Researcher: A tyrosine on one of the target's helices sits amid several binder side chains. The target is a bacterial nuclear transport factor 2 family protein.

Its sequence is: MKVRIAVLVLALAWPAGLNAQEAADSAGITQAALDYIEGWYEGNADRMTRALHPDLVKRIVADRDGSSRIQGMTAEQLIAYTAGGGGSRTPAEKRRAEVKILDVFGNAASVRVDAAEWIDYLQIGKVDGEWKILNVLWEFRPEVKAKMMERQKQAED

The starting 90-residue minibinder is: MKKLKKIAEILLEELREQAKKRGLEEIIEKIEENIREALDEGDPTPLMIVLKMILSDDQIDEILENADDDEELKKLIKKAAKKFVSKMNK

Computed backbone of the complex, before any changes:
């Protein structure tokens, strides 16, 4: 007796029984997130540009002895990093691009993307009929942060 | 911090030079400002994030291993920065 395990983790939070508009919104939100993360890995500036609102802000919180710094990145900078091949250095077998819609309310959506070395929390808005990423808050996976700290120590020796 | 400041200076000089050749100064100026401000406060985090965005893990490790060899360090960083900026036009 052989049971085929289908690819079952499709949009785990995806509501069953969507009407036509809800399905279209979910597809547009997912497409923006995929253009973002797949565009990153592919080095595809056109895909990244389609995913992002021009006024996008991407932020990470970096902690340093008793204080925090916010490091920001604009849409233009993220597109430049993408075009320069920043994401393409990730080996194909390690590329994670798991998208989970956390919530949709009107023209606003909250989305999580599990990438190879970090987690992205996206706020995606419907702007002139198109879903565009407006904000990203992201954080390195703990093992990546640990490696970055190790490199900093090596450079101090 | 001495080695990281040396790495940053070489990287930023090459990014600036390549950006001028291609009309990309505005993008690079923002990256430079973030790195310099933080390094002046003793915080290398913006530099480390930029290195992760530009270089592979192997390239970062190679740069760090050669930080005491000024000629090899400059060669490694200039090659990587030139390639990165040249791709930004595509």
């Amino acid at each position: 007796m052989k049971v085929r395990i289908a690819v079952l983790v499709l949009a785990l939070a995806w509501p069953a029984g969507l009407n036509a508009q809800e399905a279209a919104d979910s597809a547009g939100i997912t497409q923006a997130a995929l253009d973002y993360i797949e565009g990153w890995y592919e080095g595809n500036a056109d895909r990244m540009t389609r995913a992002l609102h021009p006024d996008l802000v991407k932020r990470i919180v970096a902690d340093r002895d008793g204080s925090s710094r916010i490091q920001g990145m604009t849409a233009e900078q993220l597109i430049a990093y993408t075009a320069g091949g920043g994401g393409s250095r990730t080996p194909a077998e390690k590329r994670r691009a798991e998208v989970k819609i956390l919530d949709v309310f009107g023209n606003a959506a909250s989305v999580r993307v599990d990438a190879a070395e970090w987690i992205d929390y996206l706020q995606i808005g419907k702007v002139d009929g198109e879903w565009k990423i407006l904000n990203v808050l992201w954080e390195f996976r703990p093992e990546v942060k640990a490696k970055m700290m190790e490199r900093q120590k090596q450079a101090e020796d | 911090m001495k080695k990281l400041k040396k790495i940053a200076e070489i990287l930023l000089e090459e990014l600036r030079e390549q950006a001028k050749k291609r009309g990309l100064e505005e993008i690079i100026e923002k990256i430079e400002e973030n790195i310099r401000e933080a390094l002046d406060e003793g915080d290398p985090t913006p530099l480390m994030i930029v290195l992760k965005m530009i270089l592979s893990d192997d390239q970062i490790d190679e740069i760090l291993e050669n930080a005491d060899d000024d000629e090899e360090l400059k060669k490694l960083i200039k090659k990587a920065a030139k390639k990165f900026v040249s791709k930004m036009n595509k």

Modeller: That is the target's Tyr81. The site also spans several strands and the helix bearing its Arg151. All structures and binding outcomes here are computed estimates, and none has been measured.

Researcher: The binder's Ile31, in helix 2, rests against Tyr81. Does I31V bind less or more avidly than the start?

Modeller: About equally, by prediction. Valine meets the target's Gln77 instead, which may make up for leaving the tyrosine.

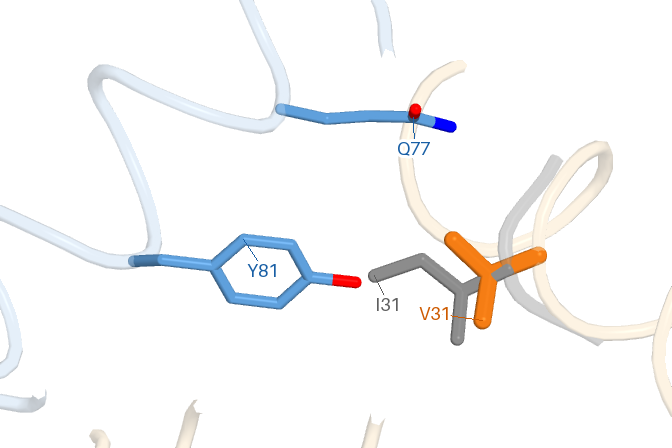
I31V beside target Gln77 and Tyr81, with the old side chain gray, the new one orange and target residues blue. Dashes in these pictures mark polar contacts in a single prediction; only those that persist from model to model count as bonds in the text.

Researcher: Phe84, in binder helix 5, lies against the target's Tyr81 and Gly84. Might F84I bind more poorly?

Modeller: Yes, poorer binding is expected. Isoleucine loses Tyr81 and only grazes Gly84. A broad, flat ring probably covers this patch better than a short, branched chain.

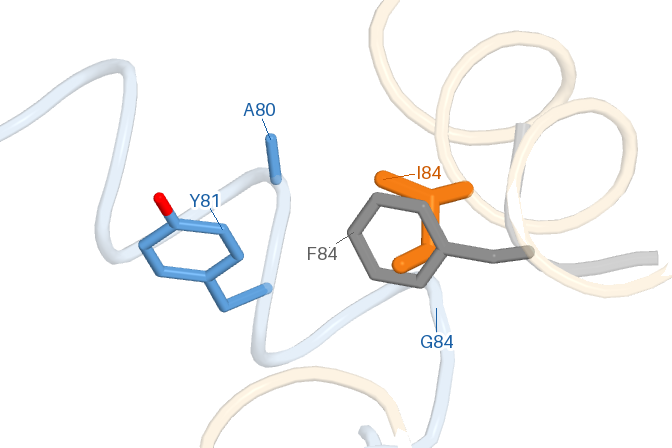
F84I with target Ala80, Tyr81 and Gly84.

Researcher: Met48, in binder helix 3, leans on the target's Arg151. Is M48S stronger or weaker?

Modeller: Neither; it is predicted to be about equal. Serine hydrogen-bonds to the target's Gln152, perhaps offsetting the lost packing.

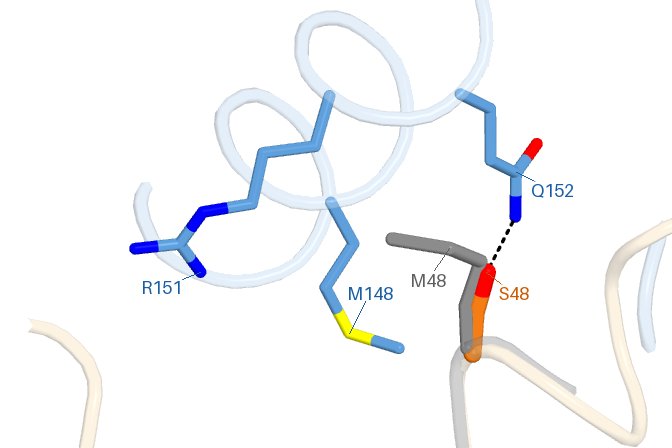
M48S with target Met148, Arg151 and Gln152.

Researcher: Glu41, in binder helix 2, forms a salt bridge with the target's Arg69. Is E41M likely to hurt?

Modeller: No, the modelled interaction stays about the same. Methionine lies along Arg69, so the charge pair seems dispensable, possibly because the binder's Asp43 also pairs with that arginine.

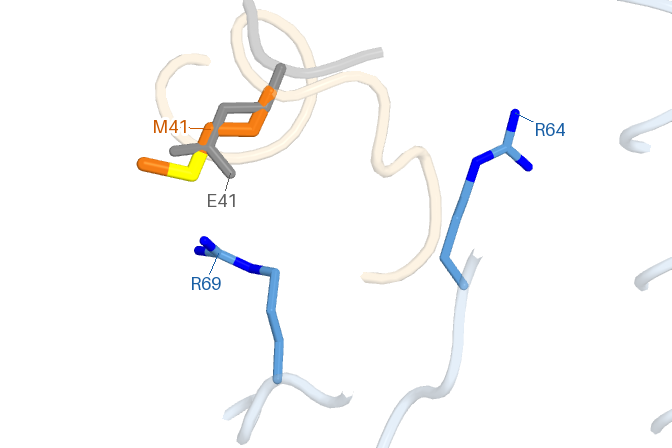
E41M with target Arg64 and Arg69.

Researcher: The binder's Glu37, in helix 2, brushes the target's Arg69. Its Ile54, in helix 3, contacts Tyr81 and hydrogen-bonds through its backbone to the target's Arg89. What happens with E37D+I54L?

Modeller: Predicted binding goes down. Aspartate still brushes Arg69, while leucine keeps Tyr81 but loses the backbone bond. That loss could be the cause, though neither swap is isolated.

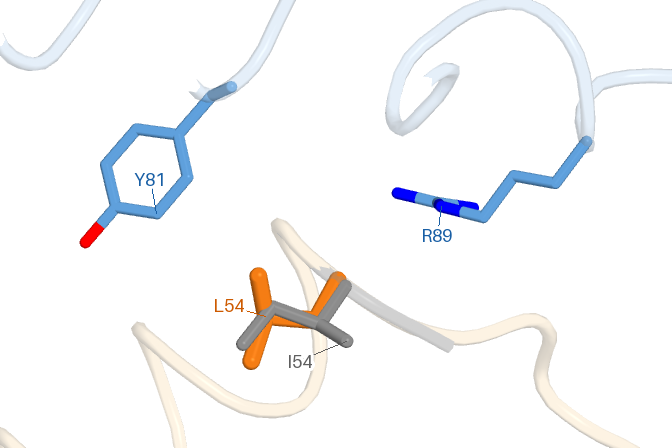
I54L with target Tyr81 and Arg89.

Researcher: Val50, in binder helix 3, hardly reaches Tyr81, and Lys87, in helix 5, sits against the target's Gly84. Does V50W+K87T bind less or more avidly?

Modeller: Less avidly, the model suggests. Tryptophan packs against and hydrogen-bonds to Tyr81, and threonine adds a bond to the Gly84 backbone. These gains don't explain the decline. The bulky ring might crowd its neighbours, but either swap could be responsible.

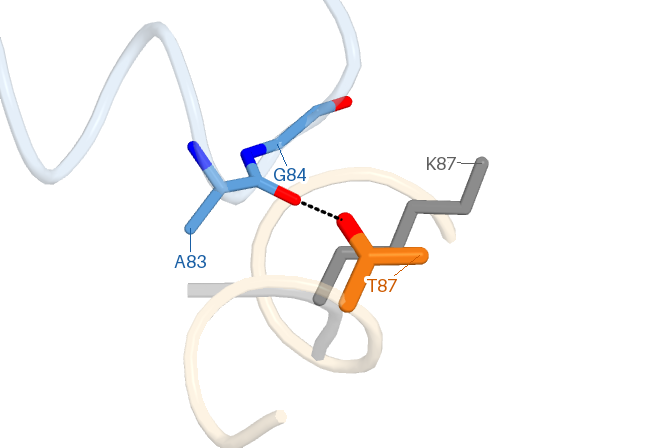
K87T with target Ala83 and Gly84.

Researcher: Lys52, in binder helix 3, pairs with the target's Glu117, touches its Met148 and lies near the like-charged Arg151. Might K52L bind more poorly?

Modeller: No, similar binding is expected. Leucine nestles against the target's Phe140 and Met148. Hydrophobic contact and relief from repulsion may balance the missing salt bridge.

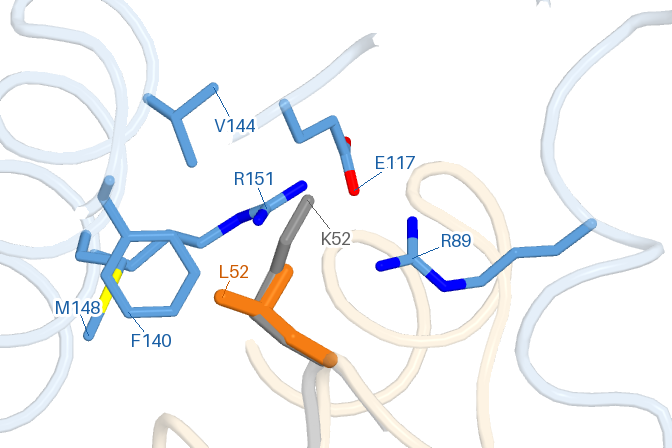
K52L with target Glu117, Phe140, Met148 and Arg151.

Researcher: Back to the binder's Lys87, against the target's Gly84. Is K87A stronger or weaker?

Modeller: About equal in the prediction. Alanine keeps that contact, so the long, charged chain appears unnecessary.

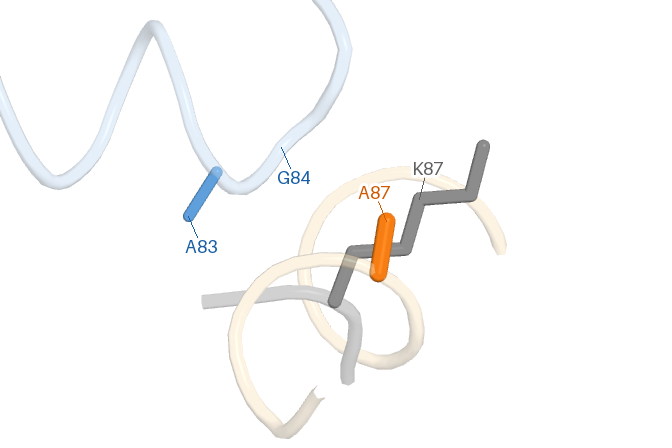
K87A with target Ala83 and Gly84.

Researcher: Leu55, in the loop after binder helix 3, only skims the target's Arg89. Is L55M likely to hurt?

Modeller: No, it is predicted to help, and it becomes the best design so far. Methionine also just skims Arg89, but the binder's Met53 gains a backbone bond to that arginine, and its Phe84 reaches the target's Ala80. The flexible side chain may let its neighbours settle better.

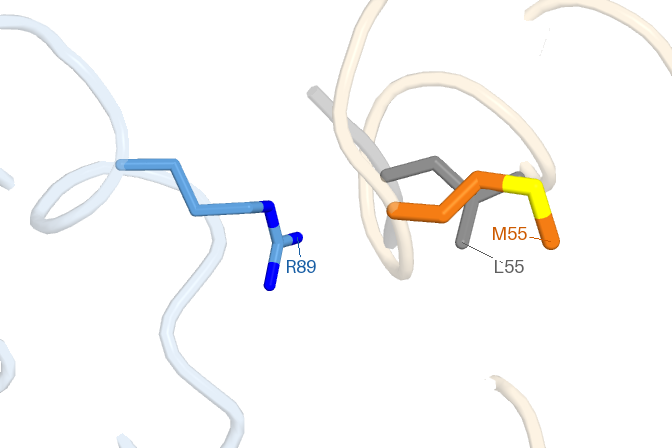
L55M with target Arg89.

Researcher: With Met55 in place, what happens with T45M? That threonine, in binder helix 3, touches Ala62 on a target strand.

Modeller: Computed binding stays put. Methionine touches the same alanine, so its extra length apparently adds little, and the swap is not kept.

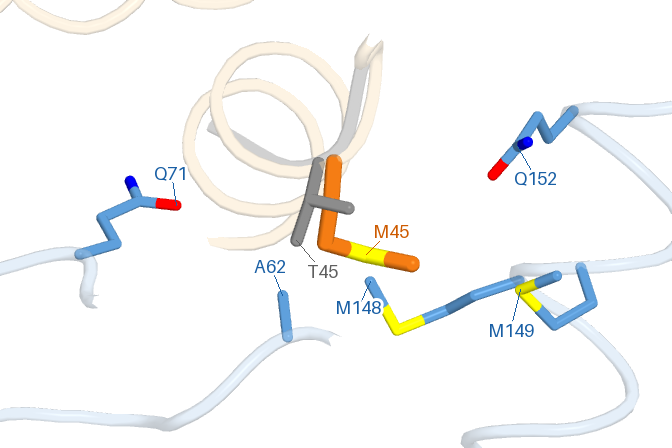
T45M with target Ala62, Gln71 and Met148.

Researcher: The binder's Lys52 now touches the target's Phe140 as well as Met148, and still pairs with Glu117. Does K52H bind less or more avidly than the best design so far?

Modeller: Far less avidly, by prediction. Histidine keeps Phe140 and hydrogen-bonds to Glu117 and, through its backbone, Arg89, but loses Met148 and the salt bridge. Leucine managed without that bridge earlier, so the likelier trouble is a rigid, polar ring that replaces neither the charge pair nor the hydrophobic contact.

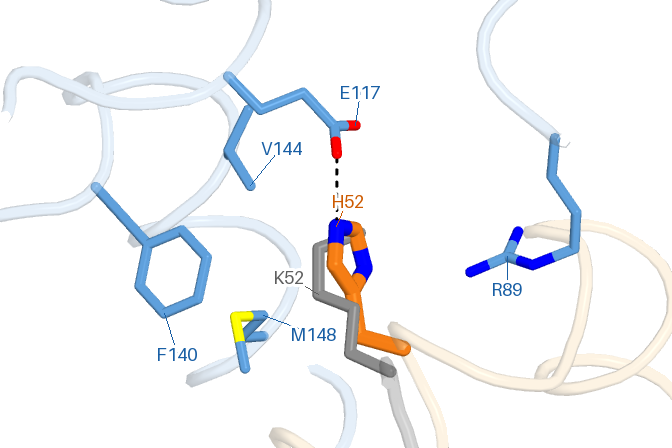
K52H with target Arg89, Glu117, Phe140 and Met148.

Researcher: Lys30, in binder helix 2, scarcely meets the target's Gln77, and Thr45 rests on its Ala62. Might K30P+T45M bind more poorly?

Modeller: No, better binding is expected, and both swaps join Met55 in the best design so far. T45M alone made little difference, which points to the proline or the combination. The contacts are essentially unchanged and don't explain it, though proline can bend a helix.

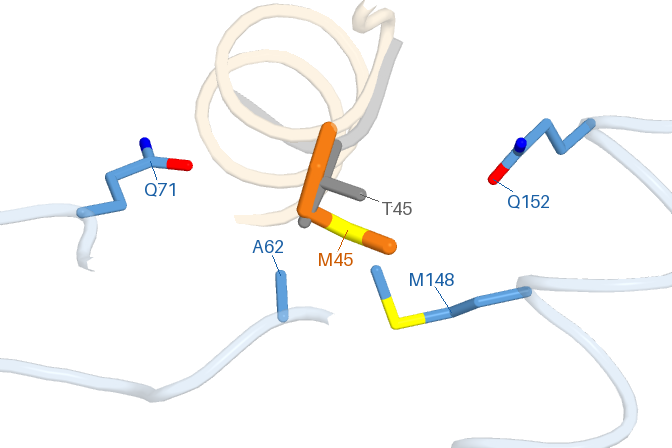
T45M with target Ala62, Gln71, Met148 and Gln152.

Researcher: Met53, in binder helix 3, sits among the target's Trp40, Tyr81 and Trp118, with its backbone bonded to Arg89. Is M53N stronger or weaker?

Modeller: Neither, according to the model. Asparagine loses both tryptophans but retains Tyr81 and the backbone bond, which may be what matters more. Met53 stays.

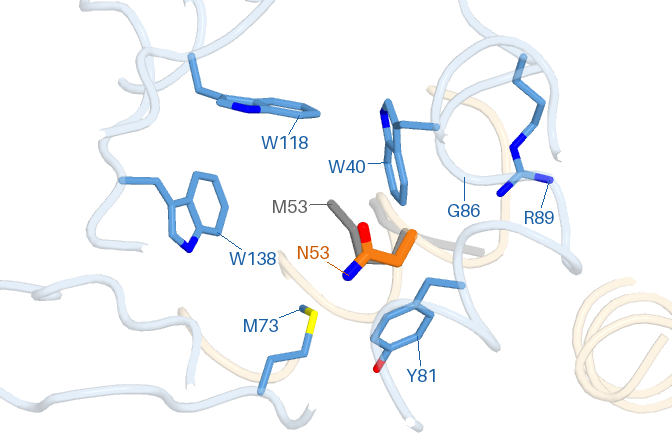
M53N with target Trp40, Tyr81, Arg89 and Trp118.

Researcher: Asn34, in binder helix 2, has no lasting contact with the target. Is N34H likely to hurt?

Modeller: No, it is predicted to help, and it is carried into the best design so far. Histidine hydrogen-bonds to the target's Gln71, Tyr81 and Gly72 backbone, and fits against Met73, Gln77 and Tyr81. A ring with polar nitrogens plausibly suits this partly polar, partly hydrophobic spot. The binder's Pro30 also engages the target's Glu76 and Gln77, while its Glu41 loses the salt bridge to Arg69.

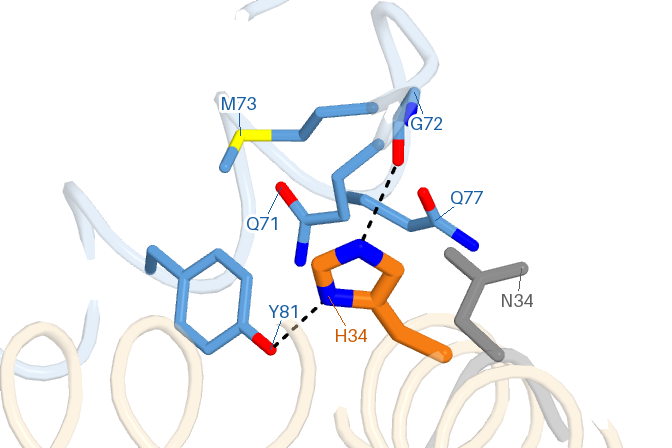
N34H with target Gln71, Gly72, Met73, Gln77 and Tyr81, the old binder overlaid on the new pose.

Researcher: The binder's Met53 now touches the target's Trp40, Met73 and Tyr81, still bonding to Arg89. Leu64, in binder helix 4, lies on the target's Arg151 and Ala155. What happens with M53L+L64S?

Modeller: Predicted binding falls sharply. Leucine keeps Trp40 and Tyr81 but loses Met73 and the backbone bond, serine makes no steady contact, and the binder's Pro30 lets go of the target. Since asparagine was tolerated at 53, removing Leu64 is a reasonable suspect. But asparagine kept the Arg89 bond, so either swap may contribute.

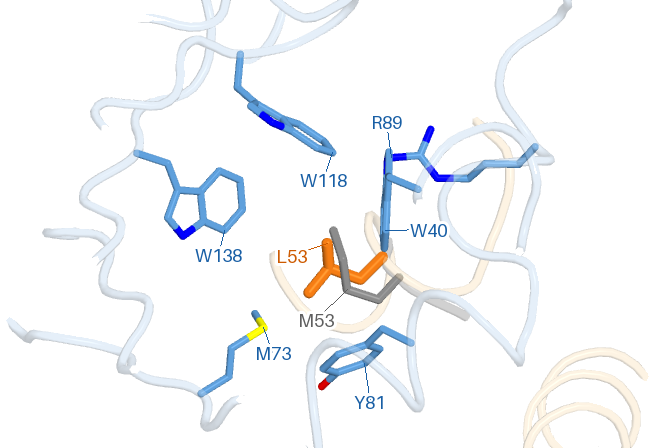
M53L with target Trp40, Met73, Tyr81 and Arg89.

Researcher: The binder's Ile31 now contacts the target's Ala80 and Tyr81. Does I31V bind less or more avidly in this setting?

Modeller: About equally, the prediction says. Valine gives up Ala80 but holds Tyr81, so a slightly smaller hydrophobic group seems sufficient. Ile31 stays.

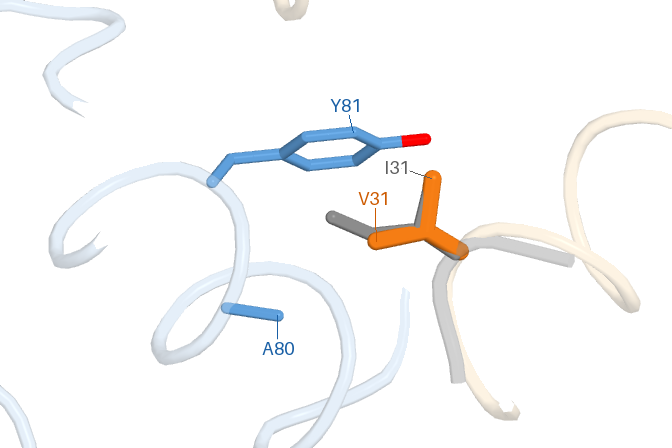
I31V with target Ala80 and Tyr81.

Researcher: Which design is best overall?

Modeller: The one with K30P+N34H+T45M+L55M. It is predicted to bind far better than the start, with a confidently modelled interface.

Its sequence is: MKKLKKIAEILLEELREQAKKRGLEEIIEPIEEHIREALDEGDPMPLMIVLKMIMSDDQIDEILENADDDEELKKLIKKAAKKFVSKMNK

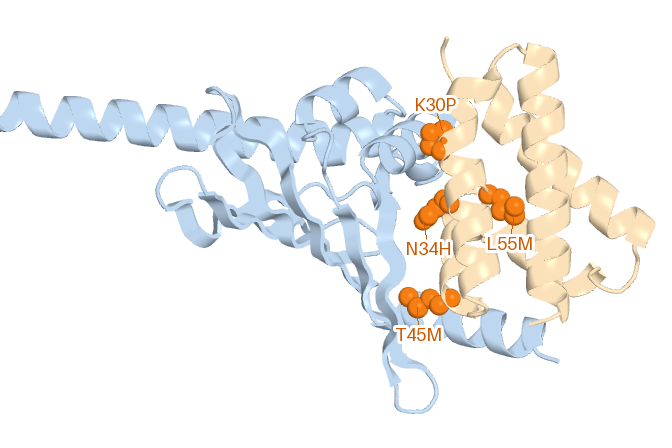
The final complex, with the target pale blue, the binder pale orange and side chains that differ from the start as orange spheres.

Researcher: So what does this target want from a binder?

Modeller: The predictions favor surrounding its Tyr81, with an aromatic ring at binder position 84, a hydrogen-bonding histidine at 34, and isoleucine or valine at 31. They favor backbone bonds from binder residues 52 to 55 to its Arg89, with methionine at 55, and proline at 30 together with methionine at 45. Binder position 52 takes lysine or leucine. Along the target's Arg151, the best design keeps Asp57 and Asp61 for charge pairing and Leu64 for packing, though none is varied alone.

Binder positions 41, 48 and 87 each tolerate a quite different side chain, and 53 accepts asparagine. The predictions argue against isoleucine at 84, histidine at 52, and the pairs E37D+I54L, V50W+K87T and especially M53L+L64S.